The nanobody covered a patch of strands and loops on a methyltransferase from a mine drainage metagenome. The patch offered hydrophobic side chains and exposed backbone, with charged residues alongside.

Target sequence: MEGEKEYISLNGRINRFTIYSADLSKCERSAVVLPAARRIEGTADELSYDHAEKPGRFLVMPDPALLMAKLVNSSFDPSVFKVFEKDERRLVLTSDIMPKDPETCESFELISFSSASGIRDELESLKPGKVVPRFSLDPDQYYEYARSLVDPLWVGESVYLFKNGDSIALARKIN

Starting nanobody: EVQLVESGGGLVQAGGSLRLSCVASGITIGNSITAWYRQPPGNERDWVATILGELKFYADSVKGRFTVSRDNAKNTLYLQMNSLEPEDTATYYCWDNVKNIWGQGTLVTVSS

Structure prediction before any mutation:
Amino acid sequence: MEGEKEYISLNGRINRFTIYSADLSKCERSAVVLPAARRIEGTADELSYDHAEKPGRFLVMPDPALLMAKLVNSSFDPSVFKVFEKDERRLVLTSDIMPKDPETCESFELISFSSASGIRDELESLKPGKVVPRFSLDPDQYYEYARSLVDPLWVGESVYLFKNGDSIALARKIN
Amino acid sequence: EVQLVESGGGLVQAGGSLRLSCVASGITIGNSITAWYRQPPGNERDWVATILGELKFYADSVKGRFTVSRDNAKNTLYLQMNSLEPEDTATYYCWDNVKNIWGQGTLVTVSS
């Protein structure tokens, strides 16, 4: 059976996968990002981004529906975005301008980029109520690591961590 | 052949109510994701509400005031708009995922 492969996400998680018959197909691949009902159609394409050694003003995580549908390359202009980090489950792009459609990704504004040893001083200054690592850790290590970086009395804005080799980017969430 | 036709727009005073309808032909909307959008004068189109099976989702700006619903026997999507504000003035569009089509829109004007 050949037809449109549609990937639907809800609140940043894959919800369903549908294969349409030829009579119902409108495209090769589609991504539908819910709840805001953004539908992106296209042809599957492999990632063709340059690698960024340093982050730009923004860090951007495309919605998993776009990743699964292989529509990232057509949705995030490779002349604007570069890959900051990727692994088997995550793609982090970086840019100096905001993505055109914020409903299709998570976007973060860079605060600082420093060695892992330097982030504690930055966090002491920002006093975030919560720190959210956006890189892979075992579930038990994740919880302990994230809690070890904050004081229970801190009430500042949440801060997000992105890893690039031995360096860490601190960012705040925009959407 | 495949069409979405919105109706029910008009002029209403602030605090008033309207019910918009979107009649579908050439497709069965009961099995699809359908949504309402609106375009305020001079602005971009904004998401308003989505219906997916029994699940209903709303933009923060309309939550509690608007209700989306569907009548499968009539193949019609509805948007009940209560406690209307001047900021709700816009052309309202319905959208269907399966065919990725839009209606022509219906104008809602909310006067102070």

All structures and binding effects here were computed, not measured. Numbering is sequential along each chain and follows no antibody scheme.

The nanobody's framework Tyr37 hydrogen-bonded to the backbone of target Ala36 and Ala37, while its Trp47 rested on target Pro35 and Ala36. All three CDRs added contacts. At each step a script mutated the template, meaning the best design so far.

## Step 1: T50W

Thr50 in CDR2 hydrogen-bonded to the backbone of target Pro35. Tryptophan there was predicted to diminish binding sharply. No reliable pose emerged, plausibly because the indole was too bulky so close to the target's backbone.

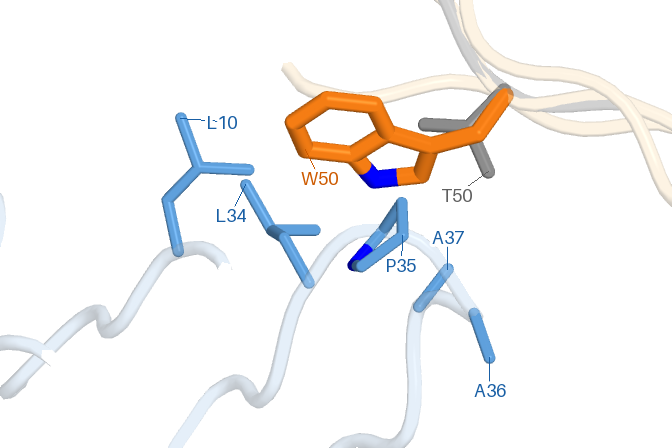
T50W overlaid on the template's pose near target Leu34, Pro35 and Ala36, with the old side chain gray, the new one orange and target residues blue. Only one of the repeated predictions is pictured each time, with dashes for its possible hydrogen bonds; a bond that most other predictions lack is treated as absent in the text.

## Step 2: F57W

Phe57 in CDR2 lay against target Leu10 and Pro35. The tryptophan variant was expected to be a stronger binder and became the template. Trp57 kept both partners, probably covering them more fully, and binder Lys99 gained contacts with target Leu24 and the Asp23 backbone.

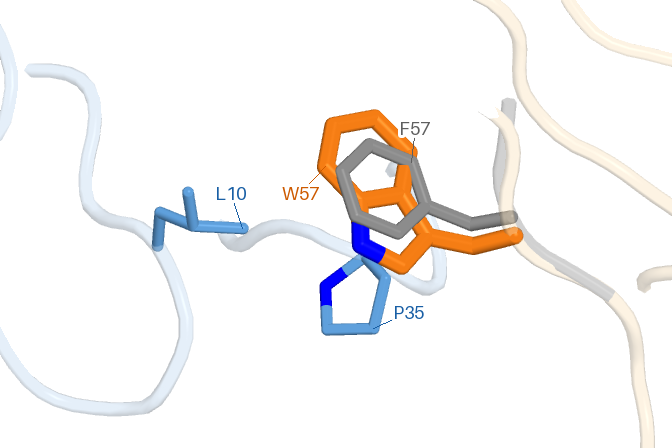
F57W beside target Leu10 and Pro35.

## Step 3: L52N/N97L/K99R

Leu52 in CDR2 grazed target Arg16 and Leu34. In CDR3, Asn97 hydrogen-bonded to target Glu6 and Arg39, and Lys99 touched target Asp23, Leu24 and Lys26. The triple mutant was far less likely to bind, by the model, and could not be placed confidently. No single mutation could be blamed.

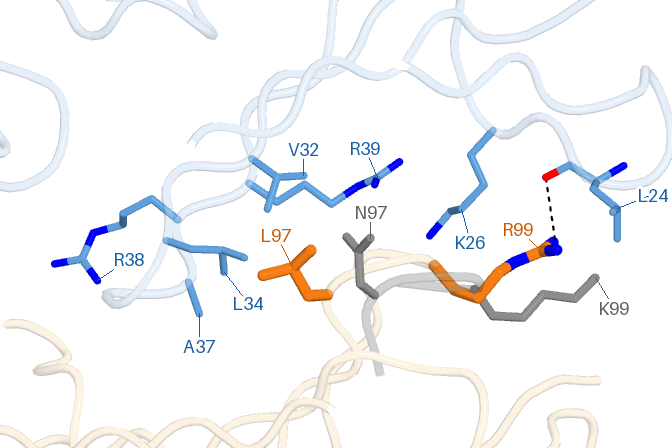
N97L and K99R near target Lys26, Val32 and Arg39.

## Step 4: L52F/N100K

Binder Leu52 brushed target Arg16 and Leu34, while Asn100 in CDR3 leaned on target Arg39 and hydrogen-bonded to Glu41. Replacing both was expected to give a much weaker binder. Phe52 settled against target Arg16, and Lys100 made several contacts, including a salt bridge to target Glu4. Losing the Glu41 bond and placing a positive charge beside Arg39 may have outweighed these gains.

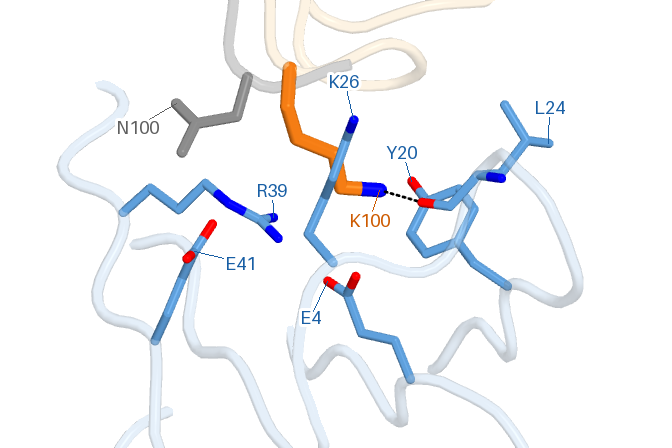
N100K among target Glu4, Arg39 and Glu41.

## Step 5: L52D/N97I/K99R

This step changed binder Leu52 near target Arg16, binder Asn97 at target Glu6 and Arg39, and binder Lys99 beside target Lys26. The combination was predicted to boost binding and became the template. Asp52 formed a salt bridge with target Arg16, while Ile97 met target Val32 and Ala37 and bonded to Arg39 through its backbone. Binder Tyr37 and Val98 gained hydrogen bonds to target Arg38 and Arg39, respectively. Together these presumably outweighed Arg99's like charge near Lys26.

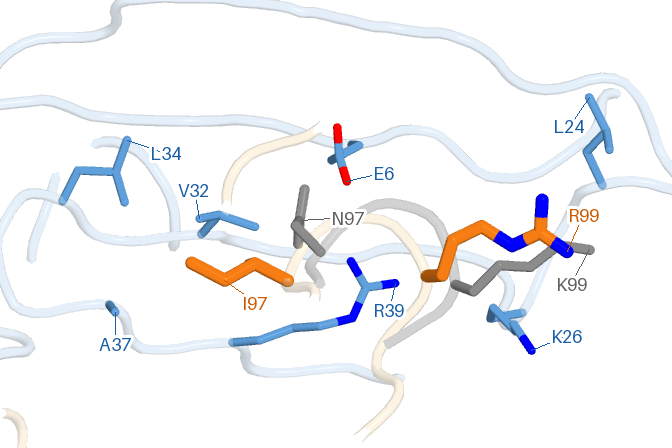
N97I and K99R near target Lys26, Val32, Ala37 and Arg39.

## Step 6: D52G/I97F/R99Q

Binder Asp52 paired with target Arg16, binder Ile97 touched target Val32 and Ala37, and binder Arg99 sat near target Lys26. By the model, replacing all three made binding far less likely, with no dependable pose. Glycine could not keep the salt bridge, and phenylalanine may have crowded its site.

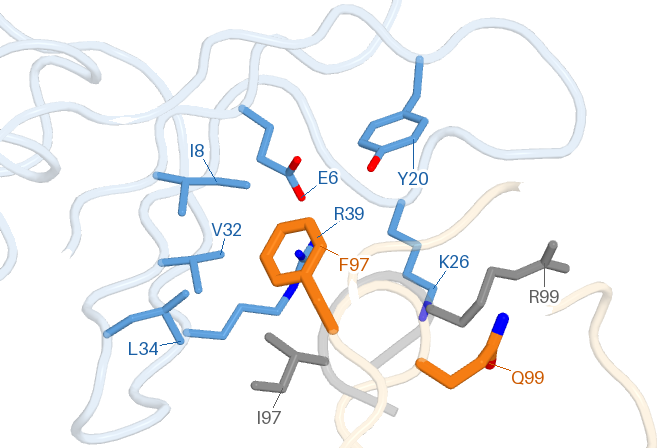
I97F and R99Q near target Lys26, Val32 and Arg39.

## Step 7: T50I/I97L

Binder Thr50 bonded to the backbone of target Pro35, and binder Ile97 lay on target Val32 and Ala37. This pair of mutations was predicted to diminish binding greatly. No pose was trustworthy, though the missing hydroxyl or leucine's different branching could have been responsible.

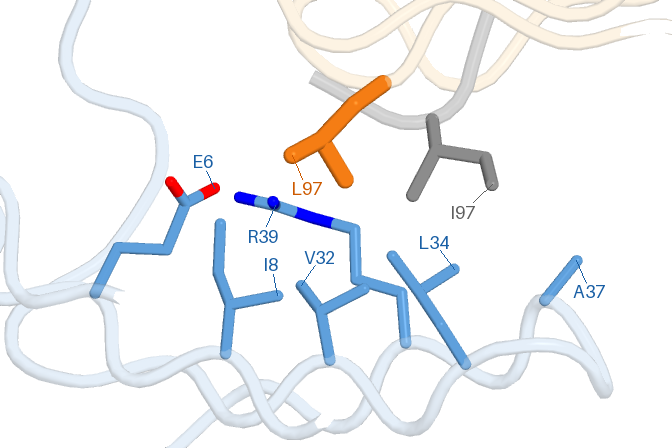
I97L beside target Val32, Ala37 and Arg39.

## Step 8: I33T/D52G/I101T

Ile33 in CDR1 rested on target Leu34, binder Asp52 held target Arg16, and Ile101 in CDR3 had no lasting contact. The variant was expected to be a far weaker binder. Its placement was uncertain, perhaps because it gave up hydrophobic surface and a charge pair together.

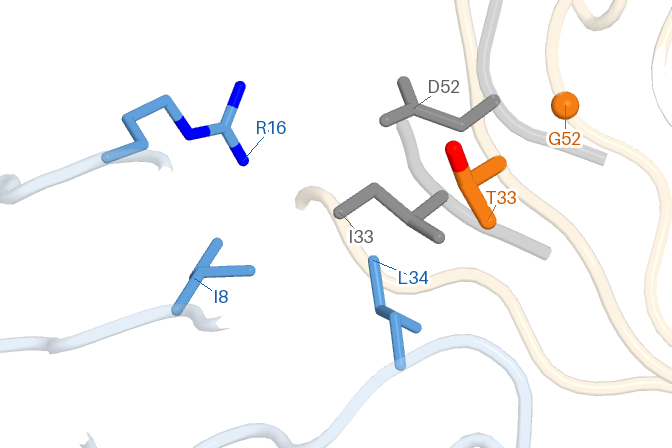
I33T and D52G near target Ile8, Arg16 and Leu34.

## Step 9: D52G/W95L/I97V

Trp95 in CDR3 spanned target Ala37, Arg38 and Arg39, while binder Asp52 and Ile97 engaged target Arg16 and Val32, respectively. Shrinking all three was predicted to diminish binding severely. Gly52 made no steady contact, Leu95 only skimmed target Ala37, and Val97 retained Ala37 alone. Binder Asn100 also lost target Glu41, suggesting a generally looser interface.

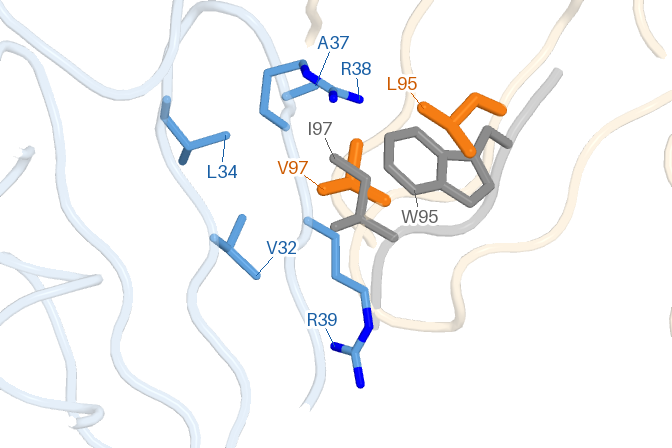
W95L and I97V near target Val32, Ala37, Arg38 and Arg39.

## Step 10: T50S/I97N

Binder Thr50 bonded to target Pro35, and binder Ile97 contacted target Val32, Ala37 and Arg39. The double mutant was about as likely to bind, by the model, so the template stayed. Ser50 preserved the bond to the target's backbone. Asn97 regained hydrogen bonds to target Glu6 and Arg39, apparently helping to offset the lost packing and hydrogen bonds lost elsewhere.

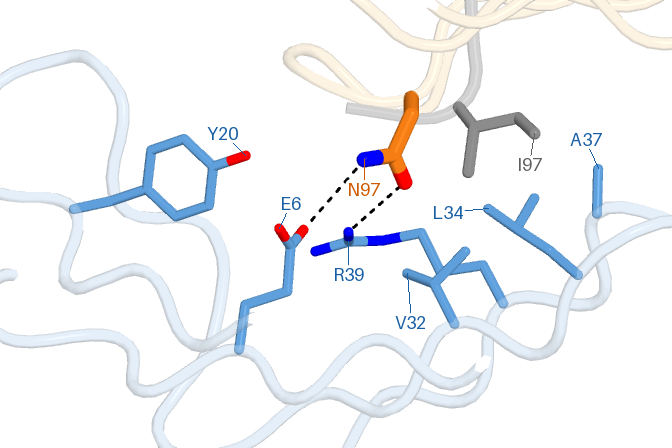
I97N near target Glu6, Val32 and Arg39.

## Step 11: I33M/D52N/I101R

Binder Ile33 touched target Leu34, binder Asp52 paired with target Arg16, and binder Ile101 had no regular partner. Changing them was expected to yield a much weaker binder. No convincing pose resulted, leaving the neutralized salt bridge as just one possible cause.

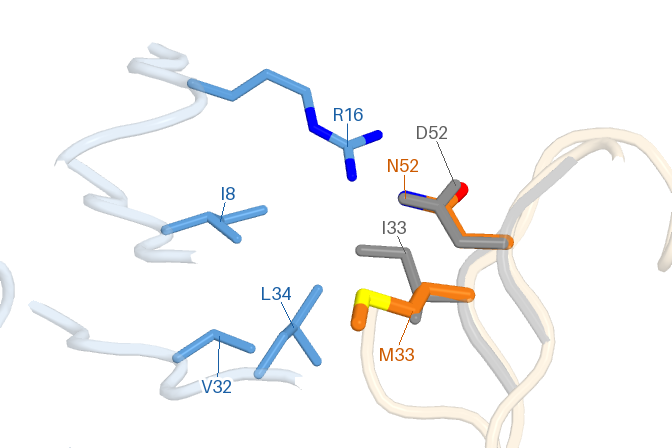
I33M and D52N overlaid on the template's pose near target Arg16 and Leu34.

## Step 12: D52E

Binder Asp52, the partner of target Arg16, was lengthened by one methylene. This was predicted to diminish binding. Glu52 still made the salt bridge, so the contacts did not explain the loss, although a longer, more flexible side chain may cost more to hold in place.

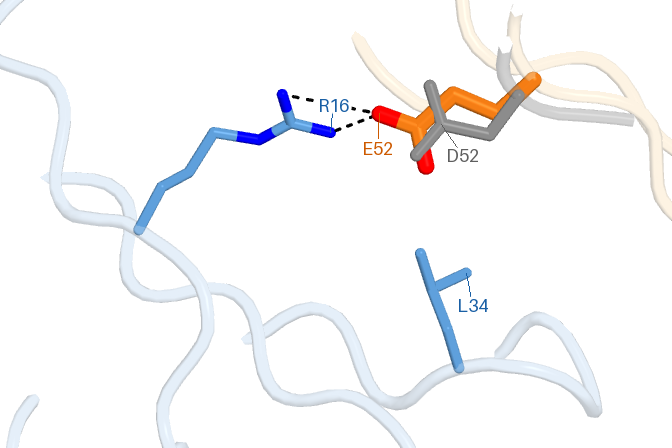
D52E beside target Arg16 and Leu34.

## Step 13: W57G

Binder Trp57 covered target Leu10 and Pro35. With glycine there, the nanobody was less likely to bind, by the model. Gly57 hardly reached Pro35, and although binder Leu55 picked up target Leu10, it apparently could not replace the aromatic ring.

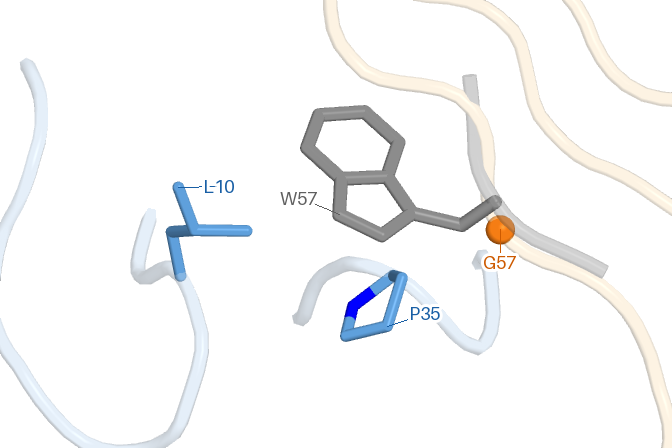
W57G beside target Leu10 and Pro35.

## Step 14: I33M/N100V

Binder Ile33 sat on target Leu34, and binder Asn100 engaged target Arg39 and Glu41. The mutant was expected to be a far weaker binder and had no reliable pose. Valine's side chain could not hydrogen-bond to Glu41, but methionine may have contributed too.

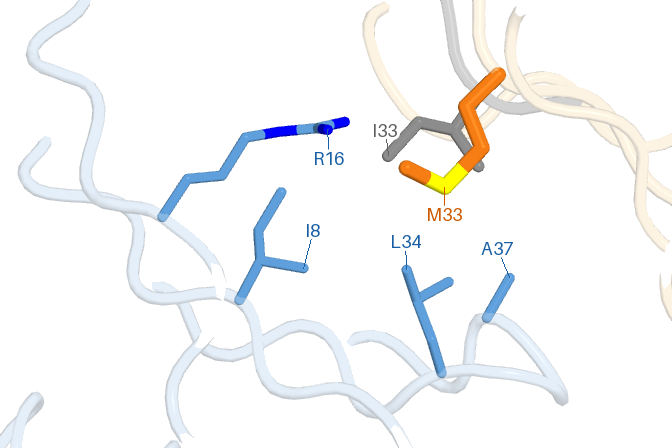
I33M near target Ile8, Arg16 and Leu34.

## Step 15: I33L/R99A

Binder Ile33 contacted target Leu34, while binder Arg99 lay close to target Lys26. These mutations were predicted to diminish binding markedly, and the pose was unresolved. The contacts gave no clear reason, since leucine remained hydrophobic and alanine removed an apparent repulsion.

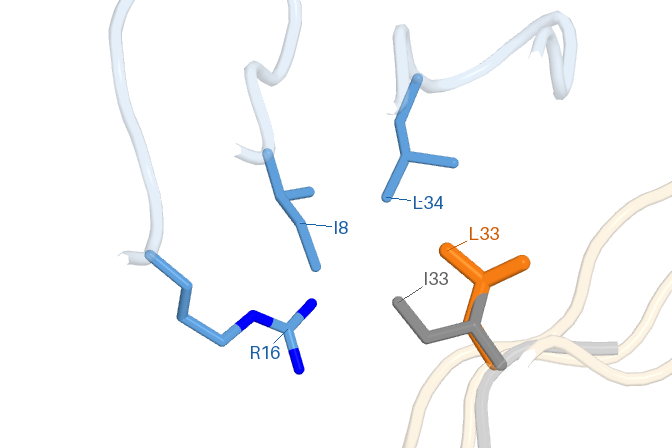
I33L overlaid on the template's pose near target Ile8, Arg16 and Leu34.

## Step 16: T50Y/W57I/W95V

Binder Thr50 and Trp57 converged on target Pro35, and binder Trp95 lay along target Ala37 to Arg39. The variant was much less likely to bind, by the model. It found no credible pose, plausibly because two broad rings were lost while bulk was added against the target's backbone.

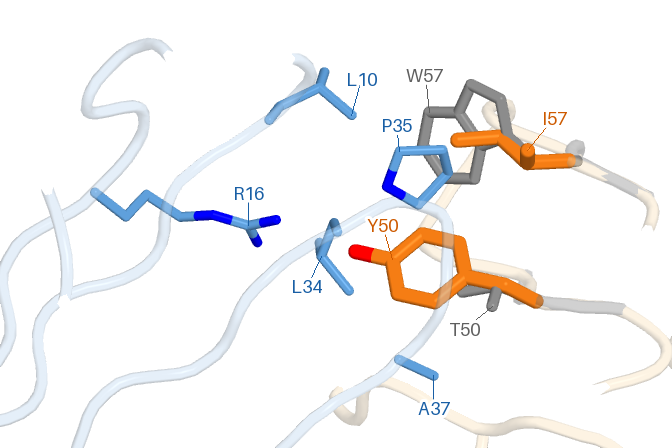
T50Y and W57I overlaid on the template's pose near target Leu10 and Pro35.

## Step 17: I33L/T34M

In CDR1, Ile33 touched target Leu34, whereas binder Thr34 made no persistent target contact. The pair of mutations was predicted to boost binding and was carried into the template. Leu33 kept the same partner, and Met34 acquired none. Binder Val98 gained packing against target Glu6 and a backbone hydrogen bond to Lys26, while binder Ile97 lost target Ala37. This suggested an indirect adjustment of the loops, though neither mutation was tested alone.

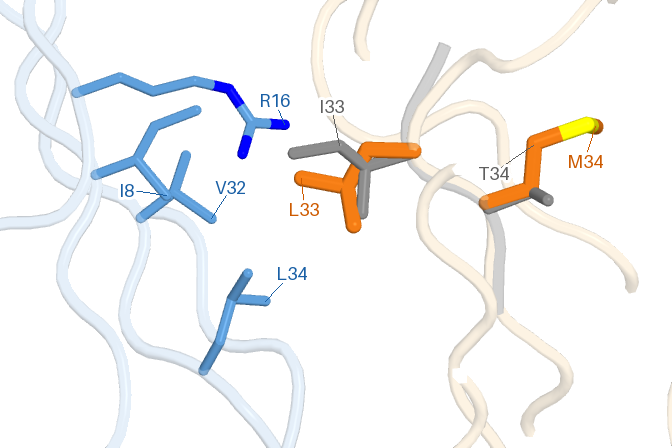
I33L and T34M near target Ile8, Val32 and Leu34.

## Step 18: D52L

Binder Asp52, still paired with target Arg16, reverted to leucine. The result was expected to be a weaker binder. Leu52 only grazed the arginine, and binder Val98 lost its bond to target Lys26. As a single mutation, this supported a contribution from the salt bridge.

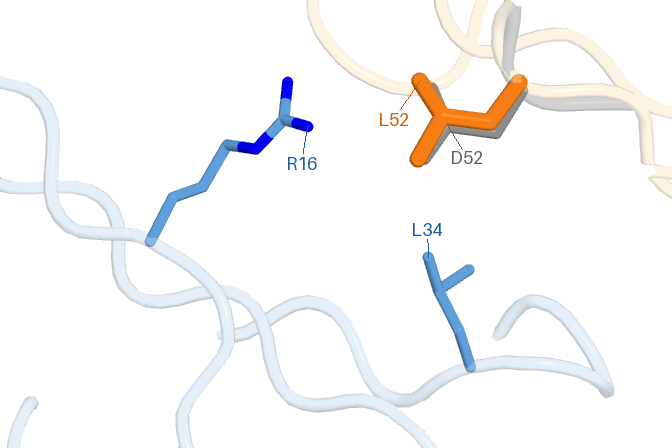
D52L beside target Arg16 and Leu34.

## The resulting design

The best design came from step 17. It carried I33L/T34M/L52D/F57W/N97I/K99R and was expected to be a far stronger binder than the start, with a confidently modelled interface.

Final nanobody: EVQLVESGGGLVQAGGSLRLSCVASGITIGNSLMAWYRQPPGNERDWVATIDGELKWYADSVKGRFTVSRDNAKNTLYLQMNSLEPEDTATYYCWDIVRNIWGQGTLVTVSS

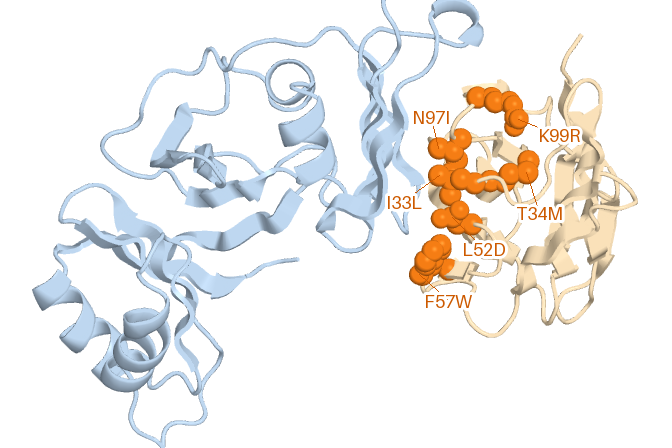
The whole final complex, with the target pale blue, the binder pale orange and side chains that differ from the start as orange spheres.

The predictions favored aromatic cover over the target's Pro35 to Arg39 stretch, supplied by binder Tyr37, Trp47, Trp57 and Trp95. The evidence was clearest for tryptophan at position 57, which also reached target Leu10. The two framework residues were never varied. Opposite target Arg16, aspartate at binder position 52 was preferred to both glutamate and leucine.

Combined mutations gave softer guidance. The predictions favored a small hydroxyl residue at binder position 50 for the target's Pro35 backbone, and asparagine at 100 for target Glu41. Binder position 97 accepted isoleucine for packing or asparagine for hydrogen bonding. Against target Leu34, binder position 33 accepted isoleucine, or leucine when accompanied by Met34. The predictions argued against combinations that put bulk at binder position 50, shrank Trp95, placed leucine or phenylalanine at 97, or brought a positive charge at 100 close to target Arg39.